# A minibinder for the helical surface of LptE

A phenylalanine, with an aspartate and an asparagine on nearby turns of its helix, marks this site on the bacterial LPS-assembly lipoprotein LptE. Every structure and binding effect described here is predicted by computation, not measured.

Target sequence: MIRCFYLALILSSCAIDTSSINNSNYKFDSTVPLDIQFHIINDLIENDASELSFSEYGVNEYKILAGNSIRPLENEIKVSLSVKAVLNSESYEFSYIIKKIYNTNELNPLAENQRKEFIVMQSLDEIIQQINMEISKIEMQSIKS

Starting binder, 85 residues: SPAAEAANAAYEGDPEAFLARYLEIMLEYLAENELLDESHFEKFKERFRERTGIDINDLKPERYNRLRRIFKGAMKIVMKERAKQ

Modelled complex:
């Protein structure tokens, strides 16, 4: 809720001061925390979309136990994100899922948390790259028409 | 520690208000500093402590890391926009 006004101020200030952010409007639903919103904004390549709406951001963990061990041997992290892009008055919707598996032999909870955070952000970067490629593909198709 | 308990209690009491205050001070800081570099998060933490009495280094790691990512993300946005001038 509560500080969408502040997010809009940050984005507006950047756009006003230096901007040629023509026709690009970022929207985020309540599933996308502010740090993730800024990460997405920073990794998106400039484009001609009149709207980019992000939703259904999720991070899910699944632990894999083996034999008699009470400690998981592996952890699977699934990162998901949905985007709606409006280009030339046409709406395009994409949903992305990245899954990564890593060893969970670490007994230090702080190191384990740092590894999880790294893998989540790496997975998000892969999703954003796919979004960049898909938008670029749509833009190239529009030029040919 | 008592300082860590106080900082985390301030966050837990009203997380939305905490974030709003954080963003307000961050925006002021970024607007005041024309040349931004990687050292600015440390300087901003000092500014935040001076204005609020709260040392964000005392927050639980997930809270600290979220706030750090917010600052770094905002700083990158501002740096990119200023470089276009």
């Amino acid at each position: 809720m509560i500080r969408c006004f502040y997010l809009a101020l940050i984005l507006s200030s950047c756009a006003i001061d230096t901007s040629s952010i023509n026709n690009s409007n970022y929207k985020f639903d309540s599933t996308v925390p502010l740090d993730i919103q800024f990460h997405i904004i920073n990794d998106l390549i400039e484009n001609d979309a009149s709207e980019l709406s992000f939703s259904e951001y999720g991070v899910n963990e699944y632990k894999i136990l083996a034999g008699n061990s009470i400690r998981p041997l592996e952890n699977e992290i699934k990162v998901s994100l949905s985007v709606k892009a409006v280009l030339n008055s046409e709406s395009y919707e994409f949903s992305y899922i990245i899954k990564k598996i890593y060893n969970t032999n670490e007994l230090n909870p702080l190191a384990e948390n740092q590894r999880k955070e790294f893998i989540v952000m790496q997975s998000l970067d892969e999703i954003i790259q796919q979004i960049n490629m898909e938008i670029s593909k749509i833009e190239m198709q529009s030029i040919k028409s | 520690s008592p300082a860590a308990e106080a900082a985390n209690a301030a966050y837990e009491g009203d997380p939305e208000a905490f974030l709003a205050r954080y963003l307000e001070i961050m925006l002021e800081y970024l607007a005041e500093n024309e040349l931004l570099d990687e050292s600015h998060f440390e300087k901003f933490k000092e500014r935040f402590r001076e204005r609020t009495g709260i040392d964000i280094n005392d927050l639980k790691p997930e809270r600290y890391n979220r706030l750090r990512r917010i600052f770094k993300g905002a700083m990158k946005i501002v740096m990119k926009e200023r470089a276009k001038q």

The binder meets the target with its helices 2 and 4. Each trial mutates the binder and compares the variant with the current lead, initially the starting design.

## Helix 4, from the acidic patch to Ile21

Trial 1 combines R66D and E81H in helix 4, and predicted affinity falls sharply. Binder Arg66 originally rests against target Asp35, and Glu81 grazes target Ile21, but the variant has no reliable binding arrangement. Repulsion between the two aspartates is plausible, although the effects of the mutations cannot be separated.

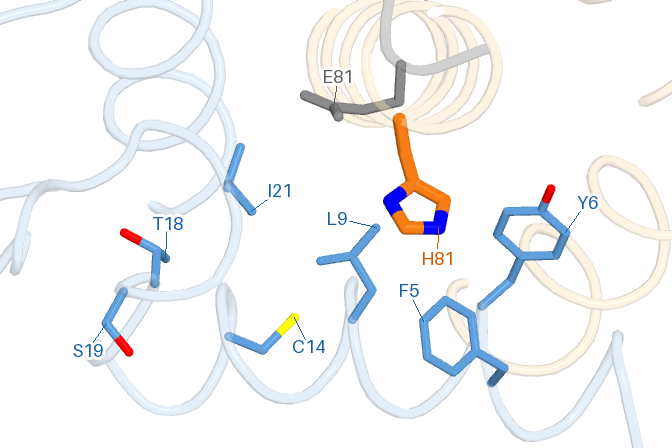
E81H near target Cys14 and Ile21, with the old side chain gray, the new one orange and target residues blue. The close-ups each come from a single predicted structure, whose polar contacts are dashed; the discussion ignores those that don't recur across predictions.

In trial 2, P61V with R69N is expected to reduce affinity. Binder Pro61 lies against target Leu110, a contact valine does not keep. Binder Arg69 forms salt bridges with target Asp35 and Glu117 and leans on Met121. The short, neutral asparagine instead touches His39 and hydrogen-bonds to Asn42, with the binder docked differently. Either loss could contribute.

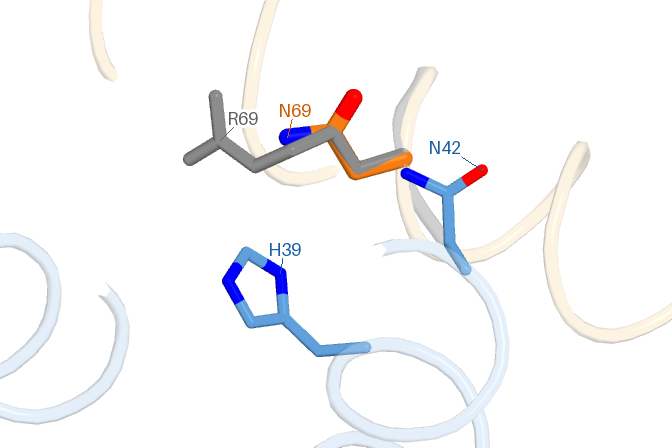
R69N with target His39 and Asn42, the old binder superimposed on the new pose.

Trial 3 introduces E81L, and predicted affinity increases. Where glutamate only brushes target Ile21, leucine settles against it. A nonpolar side chain probably suits this loop isoleucine better than a carboxylate, which is costly to remove from water. The variant becomes the current lead.

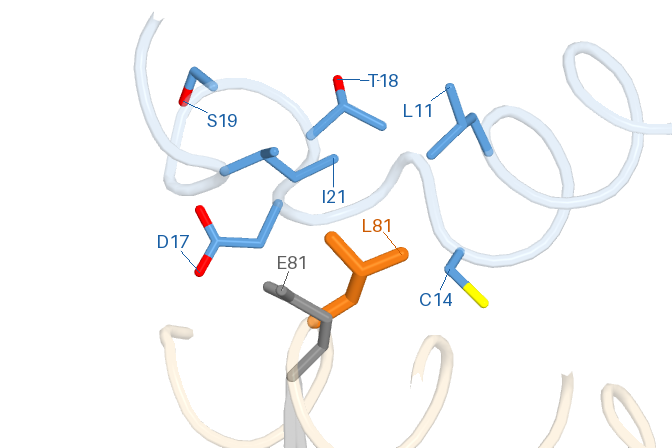
E81L among target Leu11, Cys14 and Ile21.

The R69E variant of trial 4 is expected to be a weaker binder. Both salt bridges and the Met121 contact disappear, the glutamate hardly reaches target Asp35, and the binder shifts. Reversing the charge presumably turns attraction to this acidic patch into repulsion.

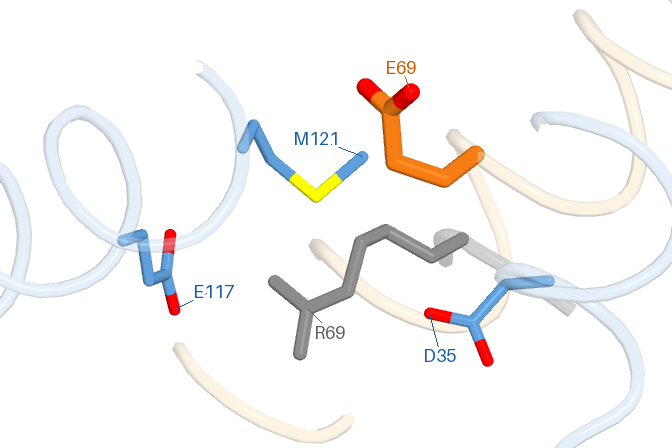
R69E with target Asp35, Glu117 and Met121.

With N65L in trial 5, predicted affinity decreases. Binder Asn65, a turn from Arg69, hydrogen-bonds to target Glu117. Leucine cannot, though it touches Asn113, Gln114 and Glu117, and binder Arg68 gains a salt bridge to Glu117. The added contacts apparently do not compensate for placing a hydrocarbon on a polar surface.

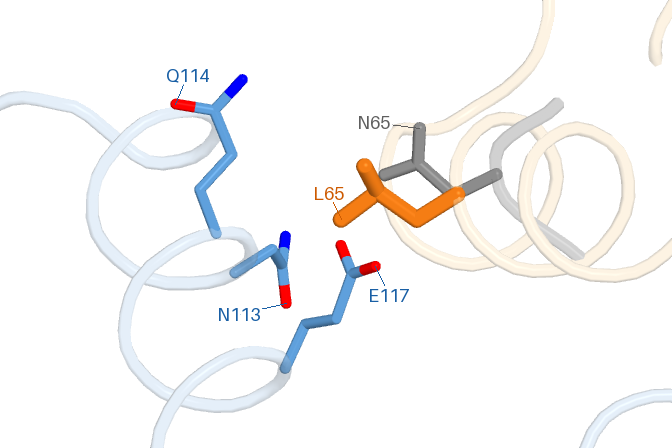
N65L beside target Asn113, Gln114 and Glu117.

## Polar contacts at Ser20, Asn42 and Asp35

Trial 6 pairs K80H with K84Y, and predicted affinity drops steeply. These lysines near the end of helix 4 donate hydrogen bonds to the target backbone, Lys80 at Asn42 and Lys84 at Ser20. Rings may be unable to reach the same way, and no dependable pose emerges. This trial alone cannot apportion the loss.

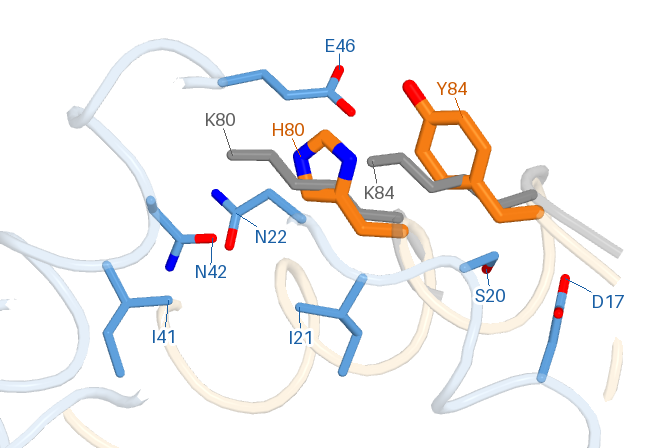
K80H and K84Y near target Ser20, Ile21 and Asn42, the variant superimposed on the earlier pose.

R69Q, in trial 7, is expected to reduce affinity greatly. Glutamine retains polarity but lacks the length and charge with which arginine spans target Asp35 and Glu117, and the binder's placement becomes uncertain. Polarity alone seems insufficient here, though the contacts do not explain why glutamine fares worse than glutamate.

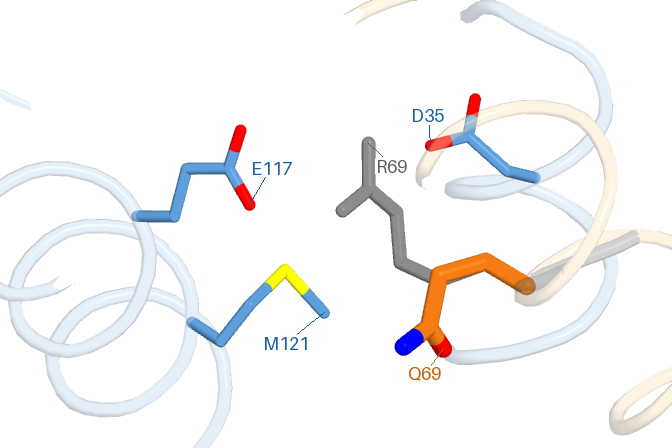
R69Q near target Asp35, Glu117 and Met121, the variant superimposed on the earlier pose.

Trial 8 makes E16I and R69W, giving what is expected to be a much weaker binder. No well-defined complex results. Binder Glu16, in helix 2, has no persistent contact to lose, whereas tryptophan cannot replace the salt bridges of Arg69. Position 69 is the likelier cause, although a contribution from E16I remains possible.

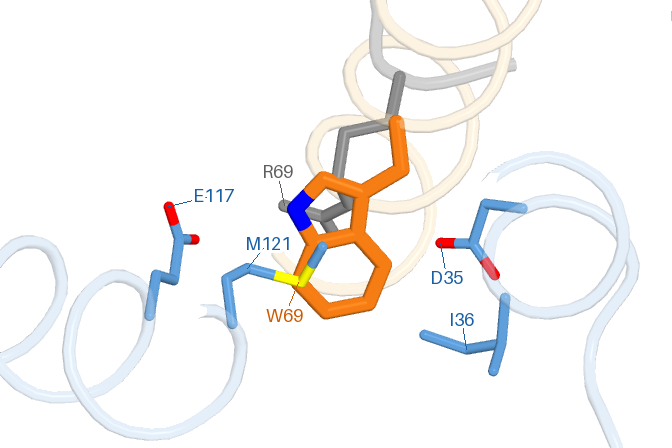
R69W with target Asp35, Ile36, Glu117 and Met121.

Trial 9 tests K80H alone, and predicted affinity falls markedly. Replacing the lysine that bonds to the backbone of target Asn42 is enough to leave the pose unresolved, so K80H could account for trial 6 without K84Y. Histidine, shorter and mostly uncharged, is probably a poor substitute for that flexible donor.

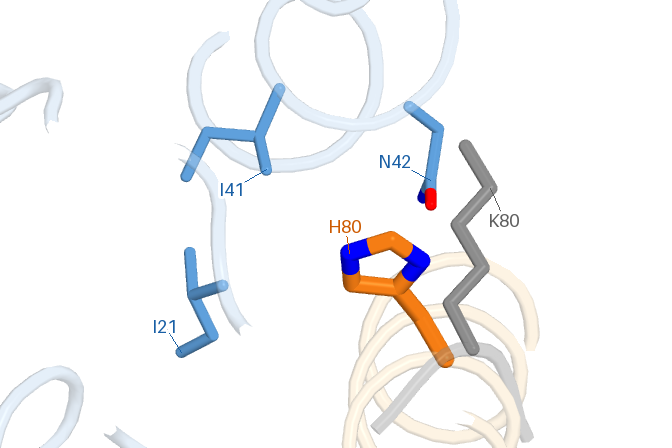
K80H near target Ile21, Ile41 and Asn42, the variant superimposed on the earlier pose.

## The hydrophobic surface around Phe38

In trial 10, R66K and I77L together are expected to reduce affinity. Lysine keeps the contact of binder position 66 with target Asp35. At position 77, isoleucine touches both target Phe38 and Ile41, while leucine retains only Phe38. The altered branching may cost a close fit, but neither mutation is tested alone.

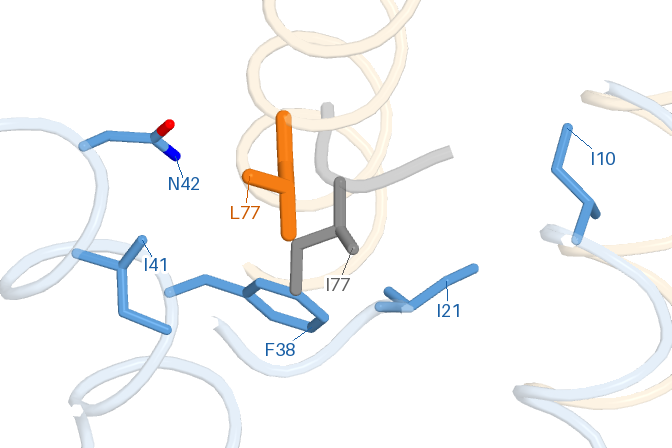
I77L with target Phe38, Ile41 and Asn42.

Trial 11 combines E62H and I70F, and predicted affinity decreases substantially. Binder Glu62 only skims target Glu117, while Ile70 nestles against target Leu34, Asp35 and Phe38. The variant has no trustworthy pose. A rigid phenyl ring may crowd this spot, though the histidine could also matter.

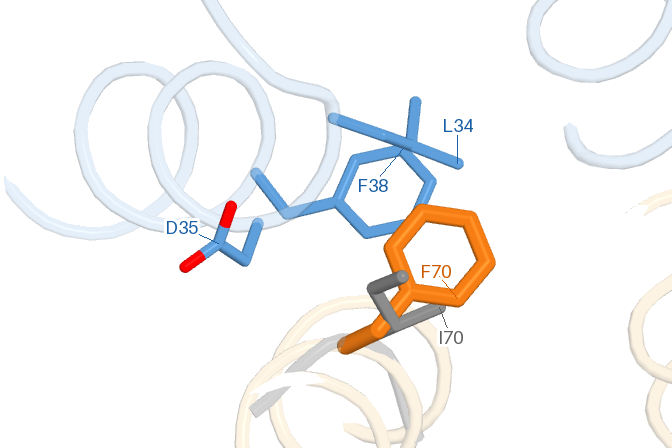
I70F near target Leu34, Asp35 and Phe38, the variant superimposed on the earlier pose.

Trial 12, R63H with I70M, yields what is expected to be a weaker binder. Neither residue at binder position 63 engages the target consistently. Methionine at 70 keeps target Leu34 and Asp35 but loses Phe38, and a new contact between binder Leu81 and target Ile16 does not offset the changes. The result suggests that shape matters alongside hydrophobicity.

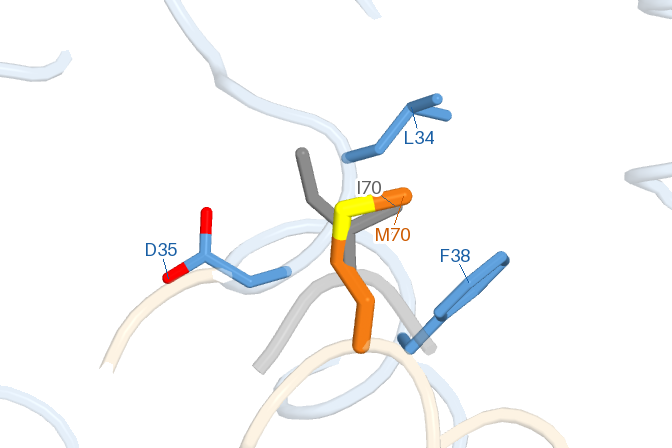
I70M with target Leu34, Asp35 and Phe38.

For I70A with V78Y in trial 13, predicted affinity falls a long way. Alanine also misses target Phe38, while tyrosine reaches target Ile16 from a position previously without a lasting contact. The binder shifts: its Met26 meets Phe38, its Arg66 meets Pro33, and its Arg69 leaves Met121. A gap at position 70, added bulk at 78, or both may be responsible.

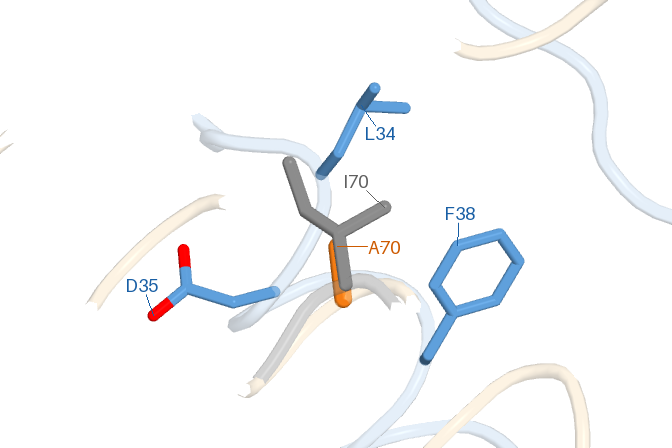
I70A with target Leu34, Asp35 and Phe38.

## Helix 2 and the neighboring face of helix 4

Trial 14 makes L27A and R66T, and predicted affinity rises. Alanine in helix 2 still touches target Ile10, and threonine in helix 4 still touches Asp35. The binder shifts, bringing its Met26 onto Ile10, Ala31 onto Cys14 and Leu81 onto Leu11, while Lys84 gives up its bond to the Ser20 backbone. Smaller side chains may allow closer seating against the target's N-terminal helix, but credit belongs to the pair. Both join E81L in the current lead.

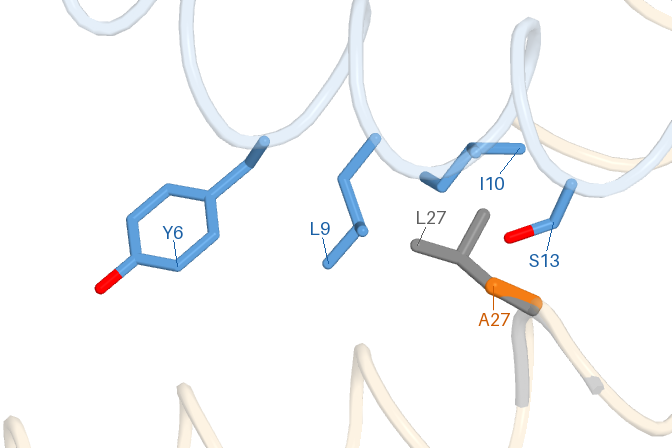
L27A with target Tyr6, Leu9, Ile10 and Ser13.

In trial 15, A27F and K80L are expected to reduce affinity severely. Phenylalanine loses target Ile10, and leucine, unable to donate the lysine's hydrogen bond, scarcely touches Asn42. Binder Met26, Ala31 and Ile77 lose target Ile10, Cys14 and Leu7, respectively, although Lys84 regains its bond. Bulk at 27 may undo the close seating, while the missing donor at 80 offers another explanation.

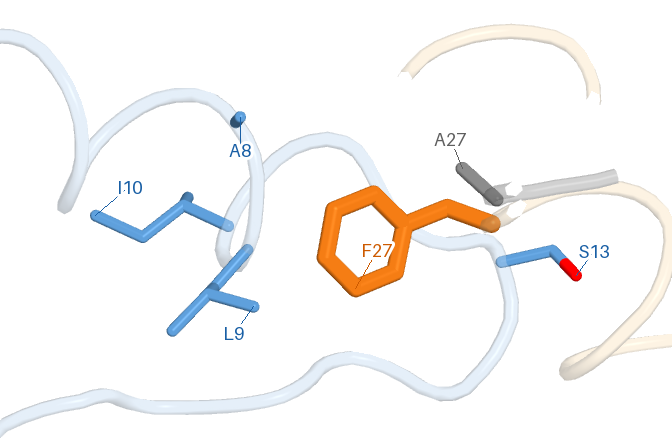
A27F with target Ala8, Leu9, Ile10 and Ser13.

Trial 16 places R82V and Q85I at the binder's C-terminus, and predicted affinity decreases. The original residues lightly touch the target from Cys14 into the following loop. Valine makes no stable contact, and isoleucine just grazes Ile2. The binder shifts and gains a salt bridge from its Glu34 to target Arg3, but its Leu23 leaves Tyr6 and its Met26 and Ala27 leave Ile10. That loss of helix 2 packing probably outweighs the gains.

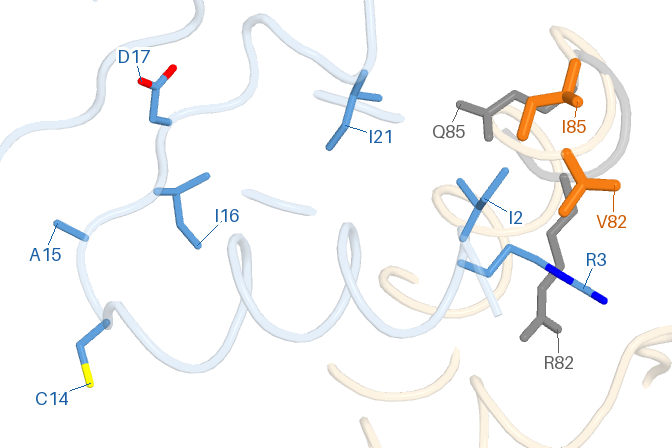
R82V and Q85I with target Ile2, Arg3, Cys14, Ile16 and Ile21.

The trial 17 variant, L23I with G73A, is expected to be a far weaker binder. In the current lead, Leu23 sits against target Tyr6 and Leu34, and the backbone of Gly73 hydrogen-bonds to target Asn42. The variant finds no convincing pose. Different branching at 23 or a methyl group crowding the approach at 73 could each explain this.

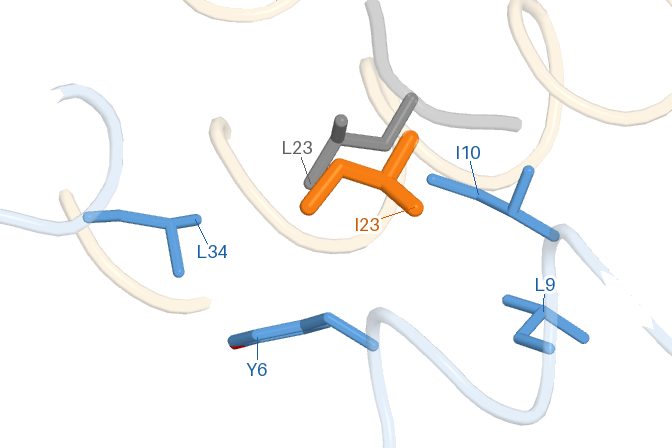
L23I with target Tyr6, Leu9, Ile10 and Leu34.

Trial 18 combines A31I and N65R, and predicted affinity falls. Isoleucine in helix 2 loses the alanine's contact with target Cys14, while arginine replaces the hydrogen bond to target Glu117 with a salt bridge. Binder Lys80 adds a hydrogen bond to Asn42, but Ile77 and Leu81 lose target Leu7 and Leu11. The polar gains apparently fail to repay the lost packing, though neither mutation is isolated.

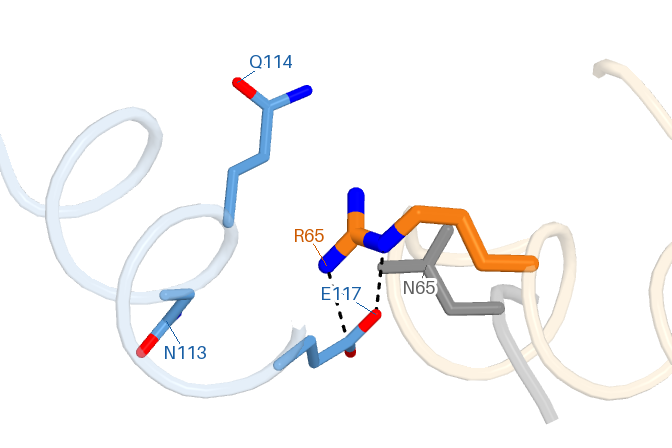
N65R with target Asn113, Gln114 and Glu117.

With A74Y in trial 19, predicted affinity decreases dramatically. Binder Ala74, in helix 4, lies against target Phe38. Tyrosine instead meets Ile45 and hydrogen-bonds to the Met133 backbone in a different binding arrangement, suggesting that the original one has no room for its ring.

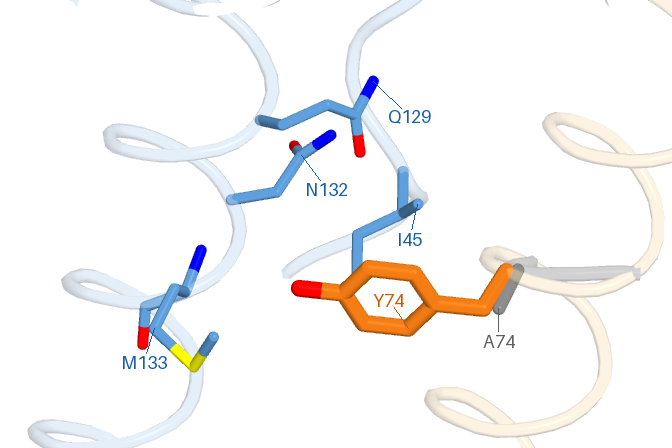
A74Y with target Ile45, Gln129, Asn132 and Met133, the old binder superimposed on the new pose.

## The complete interface

The best design overall comes from trial 14. It carries L27A, R66T and E81L, has a confidently modelled interface, and is expected to be a much stronger binder than the starting design.

Final binder: SPAAEAANAAYEGDPEAFLARYLEIMAEYLAENELLDESHFEKFKERFRERTGIDINDLKPERYNTLRRIFKGAMKIVMKLRAKQ

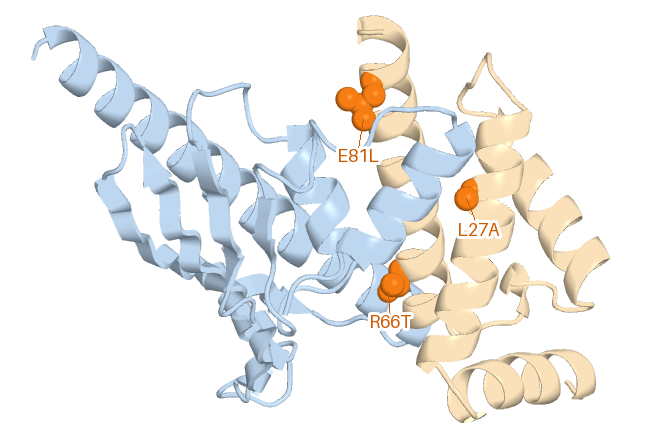
The final complex, with the target pale blue, the binder pale orange and the side chains that differ from the start as orange spheres.

The predictions favor a closely fitted hydrophobic center, with binder Ile70, Ala74 and Ile77 against target Phe38. Leucine at 81 extends this surface to target Leu11, Ile16 and Ile21. On helix 2, Leu23, Met26 and small residues at 27 and 31 cover target Tyr6, Ile10 and Cys14, although the evidence for these comes from paired mutations.

Around that center, the predictions favor arginine at 69 between target Asp35 and Glu117, asparagine at 65 bonding to Glu117, and lysine at 80 reaching the Asn42 backbone. Gly73 also bonds to Asn42, and position 66 accepts threonine alongside Ala27. They disfavor neutral or acidic replacements at 69, leucine at 65, histidine at 80 and a bulky ring at 74, and they suggest caution over any new contact that displaces the packing on Phe38 or the target's N-terminal helix.